Target, an AraC family transcriptional regulator from Chryseobacterium (possibly one domain of it): MEKFRISAQDHIIRNVVECLHCSVFGQGFKEDWNYKLINECTIEFTLKEGKQIKIADIFWFGYFTATD

Starting design, a 79-residue minibinder: DEFNRFIIELEYGGKEYIFIFEPLPGGEKERSYRELREFLNSNGFSDDMSPEEIEKILLKFASRNSDDLFIIVKIIVRD

Structure prediction before any mutation:
Amino acid sequence: MEKFRISAQDHIIRNVVECLHCSVFGQGFKEDWNYKLINECTIEFTLKEGKQIKIADIFWFGYFTATD
Amino acid sequence: DEFNRFIIELEYGGKEYIFIFEPLPGGEKERSYRELREFLNSNGFSDDMSPEEIEKILLKFASRNSDDLFIIVKIIVRD
């Protein structure tokens, strides 16, 4: 099962979580990925069963999370 | 230092993709949005394009623009 982690300062991780709940791109990303906080500075994403990696979704989620 | 950026690494299509996202100050945000919009328009982006065509345009943006001062996203692809 495909996974990745984001490791960053705690305020960056909080912003990532906020965008997952509050932005259109985060809501779309959660349709394909589960996430879990490993600690204050690390979040792990796991691809849902039957879903595919979509480079564009990662691009848009990350781009707008970074600009927010 | 690098406290504001974050990185996503994953394998896709037999290649390693490294996305580097670097938050920018507010005034630089507007320039980044303008550059992305101009790049998309120059490459014929439209909402009805196939996902594969959209991916190619975004990869072209992030790979070529990685040398610019106001890059929010850079993508490195390795075999």
């Amino acid at each position: 099962m495909e996974k990745f982690r984001i490791s960053a300062q705690d305020h960056i991780i909080r912003n990532v979580v906020e965008c997952l709940h509050c932005s259109v791109f985060g809501q779309g990303f959660k349709e394909d990925w589960n996430y879990k906080l490993i600690n204050e500075c690390t979040i792990e994403f796991t691809l849902k069963e039957g879903k595919q990696i979509k480079i564009a979704d990662i691009f848009w989620f990350g781009y707008f999370t970074a600009t927010d | 230092d690098e406290f504001n950026r974050f990185i996503i690494e994953l394998e896709y299509g037999g290649k390693e993709y490294i996305f580097i996202f670097e938050p920018l100050p507010g005034g630089e945000k507007e320039r980044s949005y303008r550059e992305l919009r101009e790049f998309l328009n120059s490459n014929g982006f439209s909402d009805d394009m196939s996902p594969e065509e959209i991916e190619k345009i975004l990869l072209k943006f992030a790979s070529r623009n990685s040398d610019d001062l106001f890059i929010i996203v850079k993508i490195i692809v390795r075999d």

The target's site combines a strand, K3 to S7, with a largely hydrophobic helical surface that includes I55, I58, F59, W60, Y63, F64 and A66. The binder meets it with three strands and two helices. All structures and binding effects here, however plausible, are computed rather than measured.

## Design 1: E11→P

Binder E11, in strand 1, grazes target E2 and I53. What does E11→P do to binding?

Prediction: Binding weakens. Proline brushes target E2, K3 and F4, and the binder shifts. Its I7 and E9 gain backbone hydrogen bonds to target S7 and R5, but its I8 and L10 lose hydrophobic contacts, which may cost more.

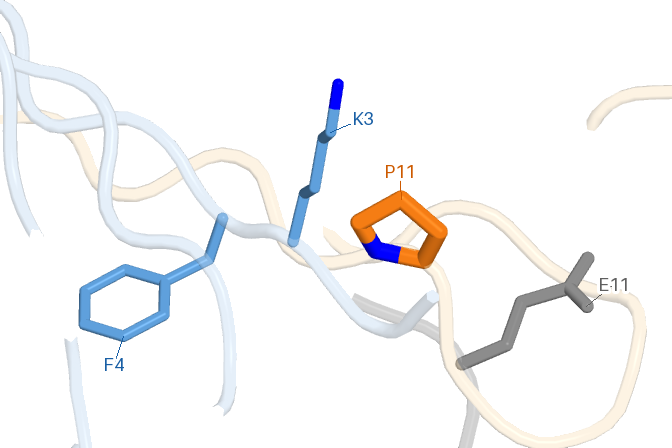
E11→P beside target K3 and F4, with the old side chain gray, the new one orange and target residues blue. Here and below, any dashes link polar atoms that lie close in one sampled model; the text counts only contacts that most of the models share.

## Design 2: P23→Q

Binder P23, in strand 2, rests on target A66. Does P23→Q make a better or a worse binder?

Prediction: A far worse one. No reliable bound arrangement emerges, so contacts cannot explain it. A flexible, polar side chain may suit this nonpolar spot less than compact proline.

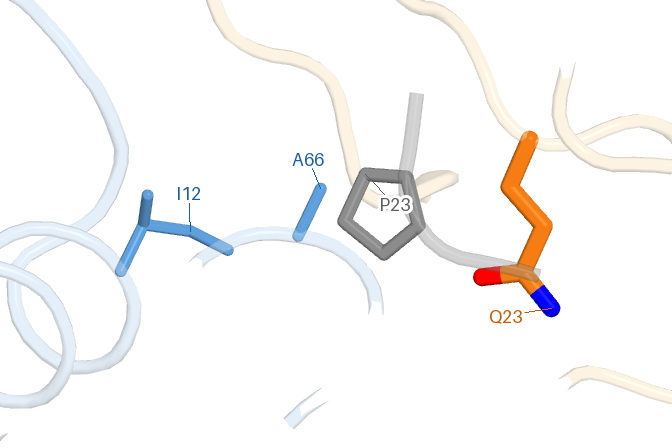
P23→Q overlaid on the earlier pose, with target I12 and A66.

## Design 3: L24→V

Binder L24, in a loop, just reaches target A66. Is L24→V positive, negative or neutral for affinity?

Prediction: Negative, most likely. Valine makes no lasting target contact, and the binder shifts, loosening its L10, Y17 and F19. Branching near the backbone may reshape the loop.

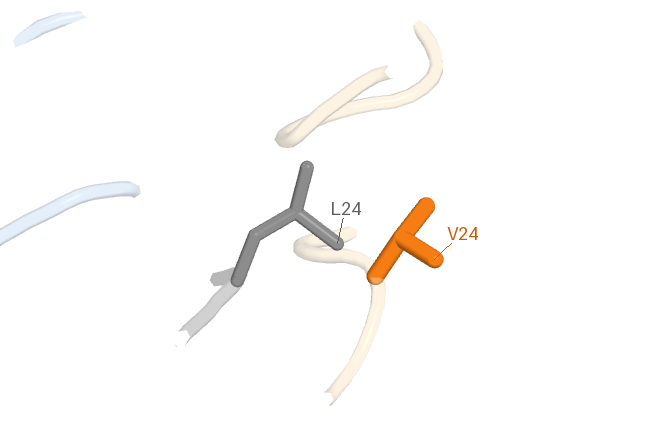
L24→V, with the old binder overlaid on the new pose and no target residue near enough to draw.

## Design 4: F19→L and P23→F

In strand 2, binder F19 lies against target I55 and I58, and binder P23 against target A66. Do F19→L and P23→F strengthen the hold?

Prediction: No, binding gets much weaker. In a shifted pose, the new phenylalanine reaches target Y63, A66 and T67, while the leucine has no steady partner. Either swap could be responsible.

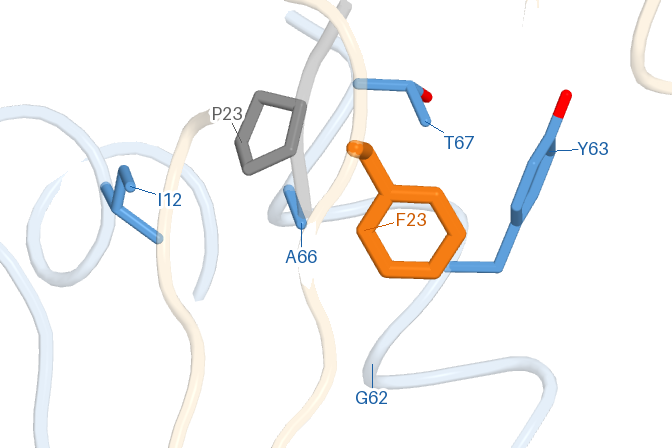
P23→F with target I12, G62, Y63, A66 and T67.

## Design 5: F21→M

Binder F21, in strand 2, covers target G62 and Y63. Is F21→M worth making?

Prediction: Probably not; binding is expected to fall sharply. The binder cannot be placed with confidence. Glycine leaves a shallow hollow on a helix, which a flat ring plausibly fills better than flexible methionine.

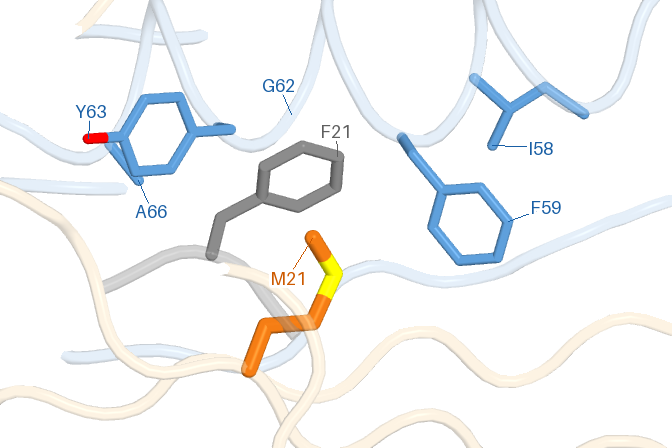
F21→M with target I58, F59, G62, Y63 and A66.

## Design 6: S32→R

Binder S32, in helix 1, hydrogen-bonds to target Y63 through both backbone and side chain. How does S32→R affect binding?

Prediction: It becomes much weaker. Arginine only skims target Y63, and binder helix 2 loses contacts with target I55, A56 and W60. The long side chain may keep the helices from seating.

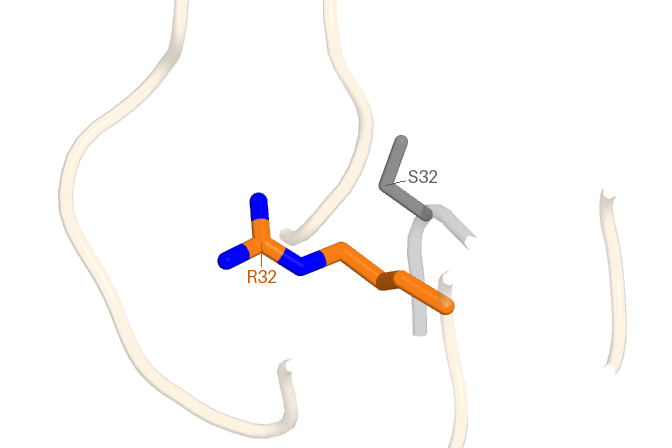
S32→R, with the old binder overlaid on the new pose and no target residue within drawing range.

## Design 7: V73→F

Binder V73, in strand 3, nestles against target F59 and Y63. Is the binder better or worse with V73→F?

Prediction: Far worse. Phenylalanine keeps target F59 but loses Y63, and the pose moves. The ring is probably too large for the space.

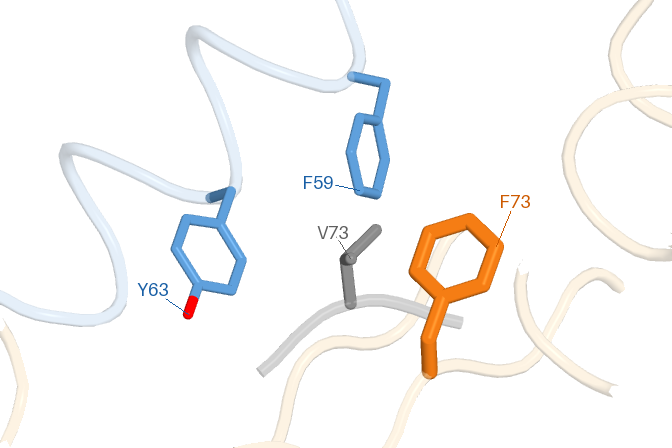
V73→F with target F59 and Y63.

## Design 8: P23→F

Binder P23 sits on target A66. How does P23→F alone rate for affinity?

Prediction: Strongly negative, most likely. The ring still meets target A66, but the binder shifts and its S32 loses a hydrogen bond to target Y63. With glutamine also disfavored, this position seems to need proline's compactness or rigidity.

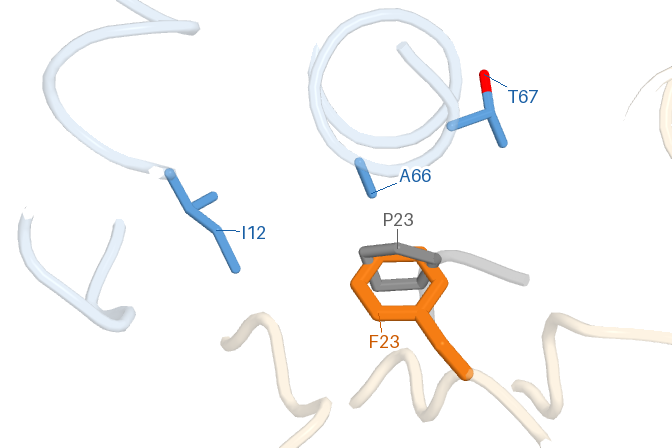
P23→F with target I12, A66 and T67.

## Design 9: Y33→E and E55→T

Binder Y33, in helix 1, contacts target Y63 and F64 and hydrogen-bonds to T67. Binder E55, in helix 2, leans on target I55. Do Y33→E and E55→T tighten binding?

Prediction: No, it weakens greatly. Glutamate retains only target F64, and threonine has no lasting contact. Placing a charge against aromatic rings is a likely cost, though the two effects cannot be separated.

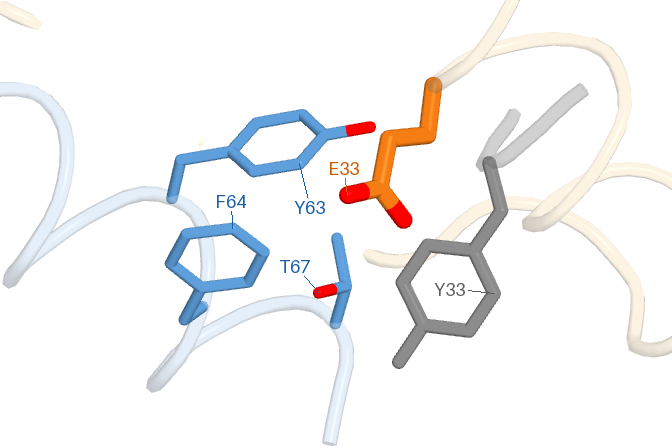
Y33→E with target Y63, F64 and T67.

## Design 10: F6→L

Binder F6, in strand 1, sits among target I6, I12, G62, T65 and A66. Is F6→L worthwhile?

Prediction: Probably, yes. A gain is expected, and this becomes the best design so far, replacing the start. Leucine contacts target I6, A8, T65 and A66, while binder I7 and E9 pair with the target strand. That pairing also appears in losing designs, so it cannot alone explain the gain; the smaller side chain may accommodate it better.

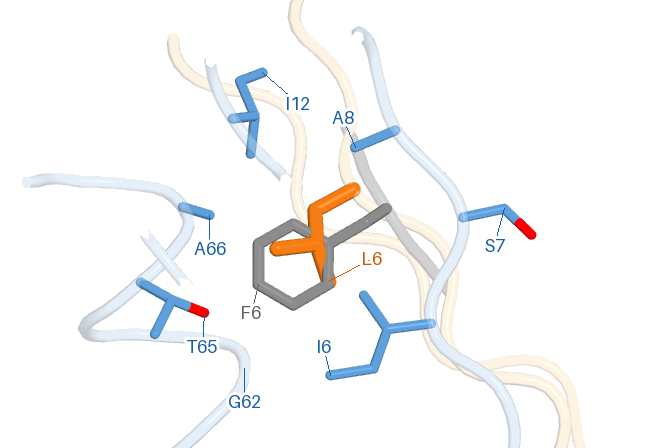
F6→L with target I6, S7, A8, I12, G62, T65 and A66.

## Design 11: I7→S and P51→W

With F6→L carried forward, binder I7 in strand 1 shares a backbone hydrogen bond with target S7, and binder P51 in helix 2 touches target I55. What follows from I7→S and P51→W?

Prediction: Binding becomes much weaker. Both contacts survive, though binder L40 leaves target F59. Serine may destabilize the strand, or tryptophan may disturb the helix.

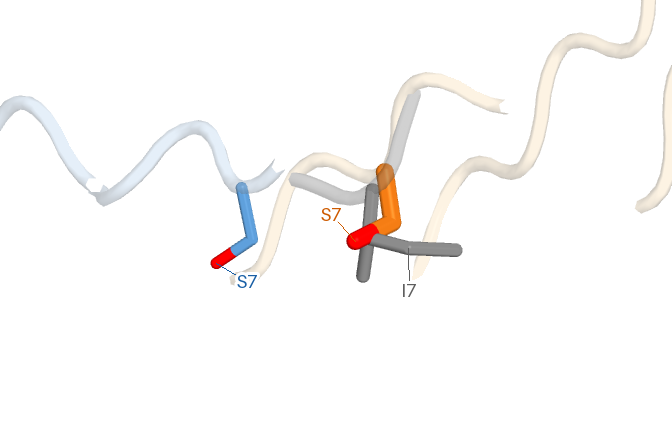
Binder I7→S with target S7.

## Design 12: Y33→A and V73→I

Binder Y33 now contacts target W60, Y63 and F64, and binder V73 contacts target F59 and Y63. Do Y33→A and V73→I improve or worsen the binder?

Prediction: They worsen it. Isoleucine keeps both partners, whereas alanine reaches only target Y63. The missing ring is the likelier cause, although neither swap is tried alone.

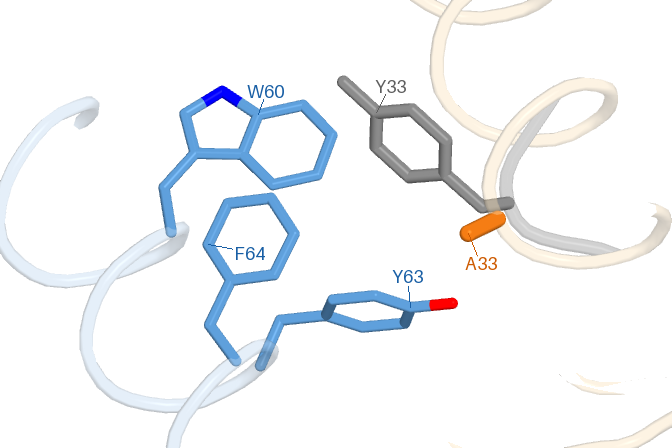
Y33→A with target W60, Y63 and F64.

## Design 13: N4→D and M49→R

In the binder's loops, N4 lightly touches target Q9 and I12, and binder M49 grazes target I55. Are N4→D and M49→R positive, negative or neutral for affinity?

Prediction: Strongly negative, most likely. Aspartate hydrogen-bonds to target Q9 and H11 and meets I12, but arginine finds no steady partner. Binder Y12 and I54 lose target I55 and F59 respectively, and the new polar bonds may not repay that loss.

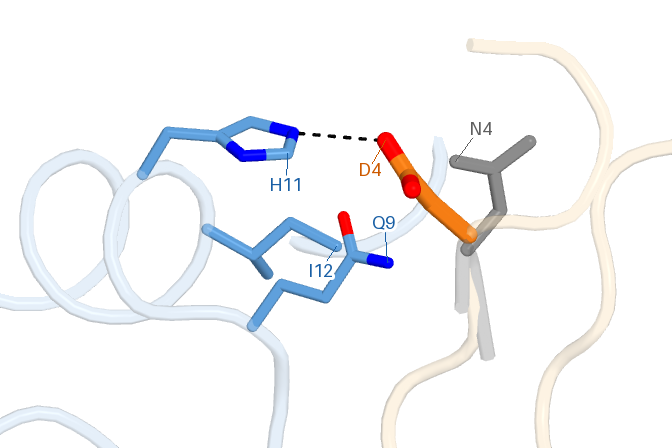
N4→D with target Q9, H11 and I12.

## Design 14: D1→S and E11→P

Binder D1, at the chain's tip, has no lasting target contact, and binder E11 skims target E2 and K3. Do D1→S and E11→P strengthen the hold?

Prediction: Yes, and both join F6→L in the best design so far. Serine stays free, while proline brushes target E2, K3 and F4, so contacts explain little. Proline was unfavorable in design 1. It may fit better once the strands are already paired, or D1→S may supply the gain.

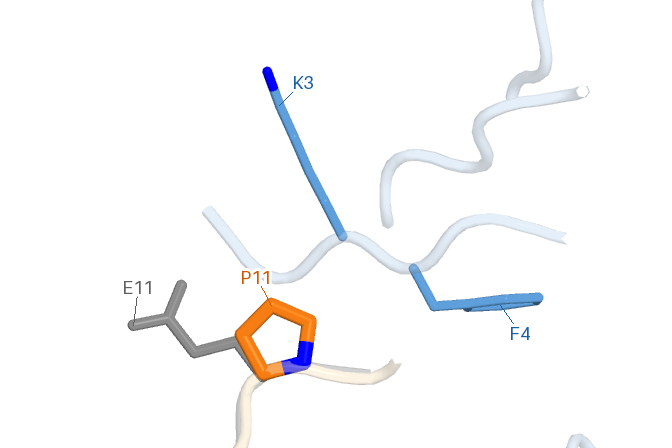
E11→P with target K3 and F4.

## Design 15: I7→V and Y12→H

In strand 1, binder I7 bonds to the backbone of target S7, and binder Y12 covers target I53 and I55. Are I7→V and Y12→H worth making?

Prediction: Probably not; a large drop is expected. Valine preserves the backbone bond. Histidine keeps target I53 and hydrogen-bonds to E2 but loses I55. Reduced hydrophobic cover may be the cost, though valine could contribute.

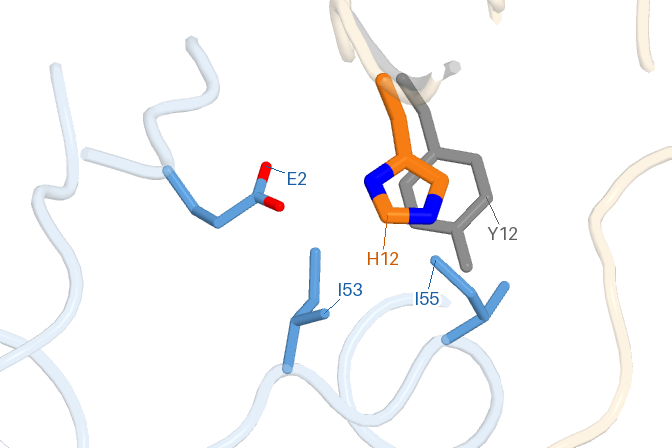
Y12→H with target E2, I53 and I55.

## Design 16: S32→W

Binder S32 now only grazes target Y63. What does S32→W do to binding?

Prediction: It weakens greatly. Tryptophan also scarcely meets target Y63, and binder F45 loses target F59. As with arginine, bulk here seems to disturb packing elsewhere.

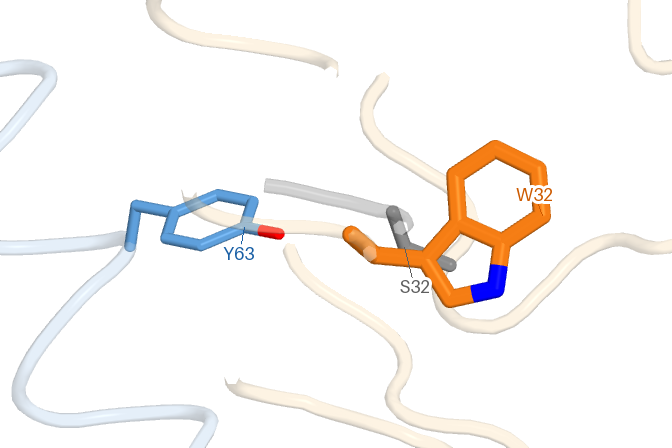
S32→W with target Y63.

## Design 17: P51→N

Binder P51 rests on target I55. Does P51→N give a better or a worse binder?

Prediction: A worse one. Asparagine keeps that contact and hydrogen-bonds to the backbone of target I53 and I55. However, binder L40 and F45 lose target F59, and binder Y33 loses target Y63. Proline's rigidity may help position the helices.

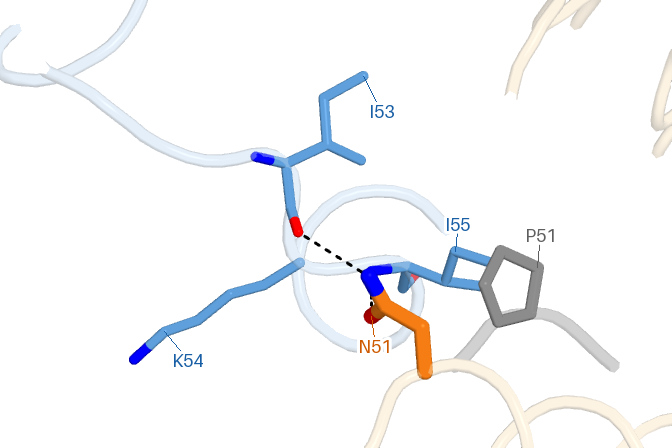
P51→N with target I53, K54 and I55, the old binder overlaid on the new pose.

## What the target wants

Design 14, carrying D1→S, F6→L and E11→P, is the overall best and is predicted to bind far better than the start: SEFNRLIIELPYGGKEYIFIFEPLPGGEKERSYRELREFLNSNGFSDDMSPEEIEKILLKFASRNSDDLFIIVKIIVRD

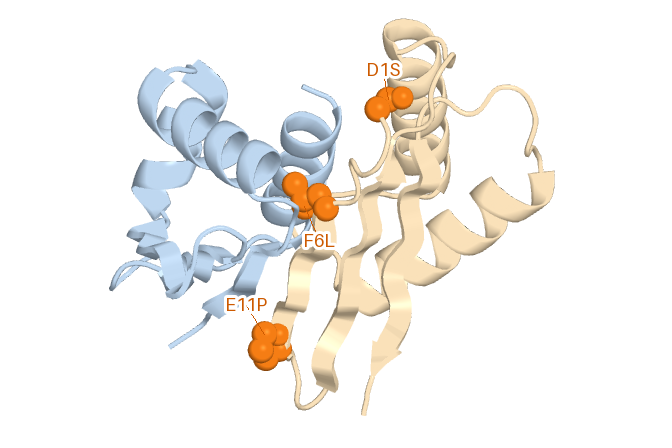
The final complex, with the target pale blue, the binder pale orange and changed side chains as orange spheres.

The predictions favor broad hydrophobic cover of the target's helical surface. In the confidently modelled final interface, binder F19, F21, L40, F45, I54, L58 and V73 surround target F59. Binder Y33 and L36 meet target W60 and Y63, and binder Y12 covers target I53 and I55. Alongside, binder I7 and E9 pair with the target strand through their backbones.

On the binder, single swaps favor leucine over phenylalanine at 6, an aromatic ring at 21, proline at 23 and 51, a small residue at 32 and a compact hydrophobic one at 73. Paired swaps suggest, less firmly, keeping the aromatics Y12, F19 and Y33. The predictions disfavor added bulk at 23, 32 and 73, and new hydrogen bonds that come at the expense of hydrophobic packing.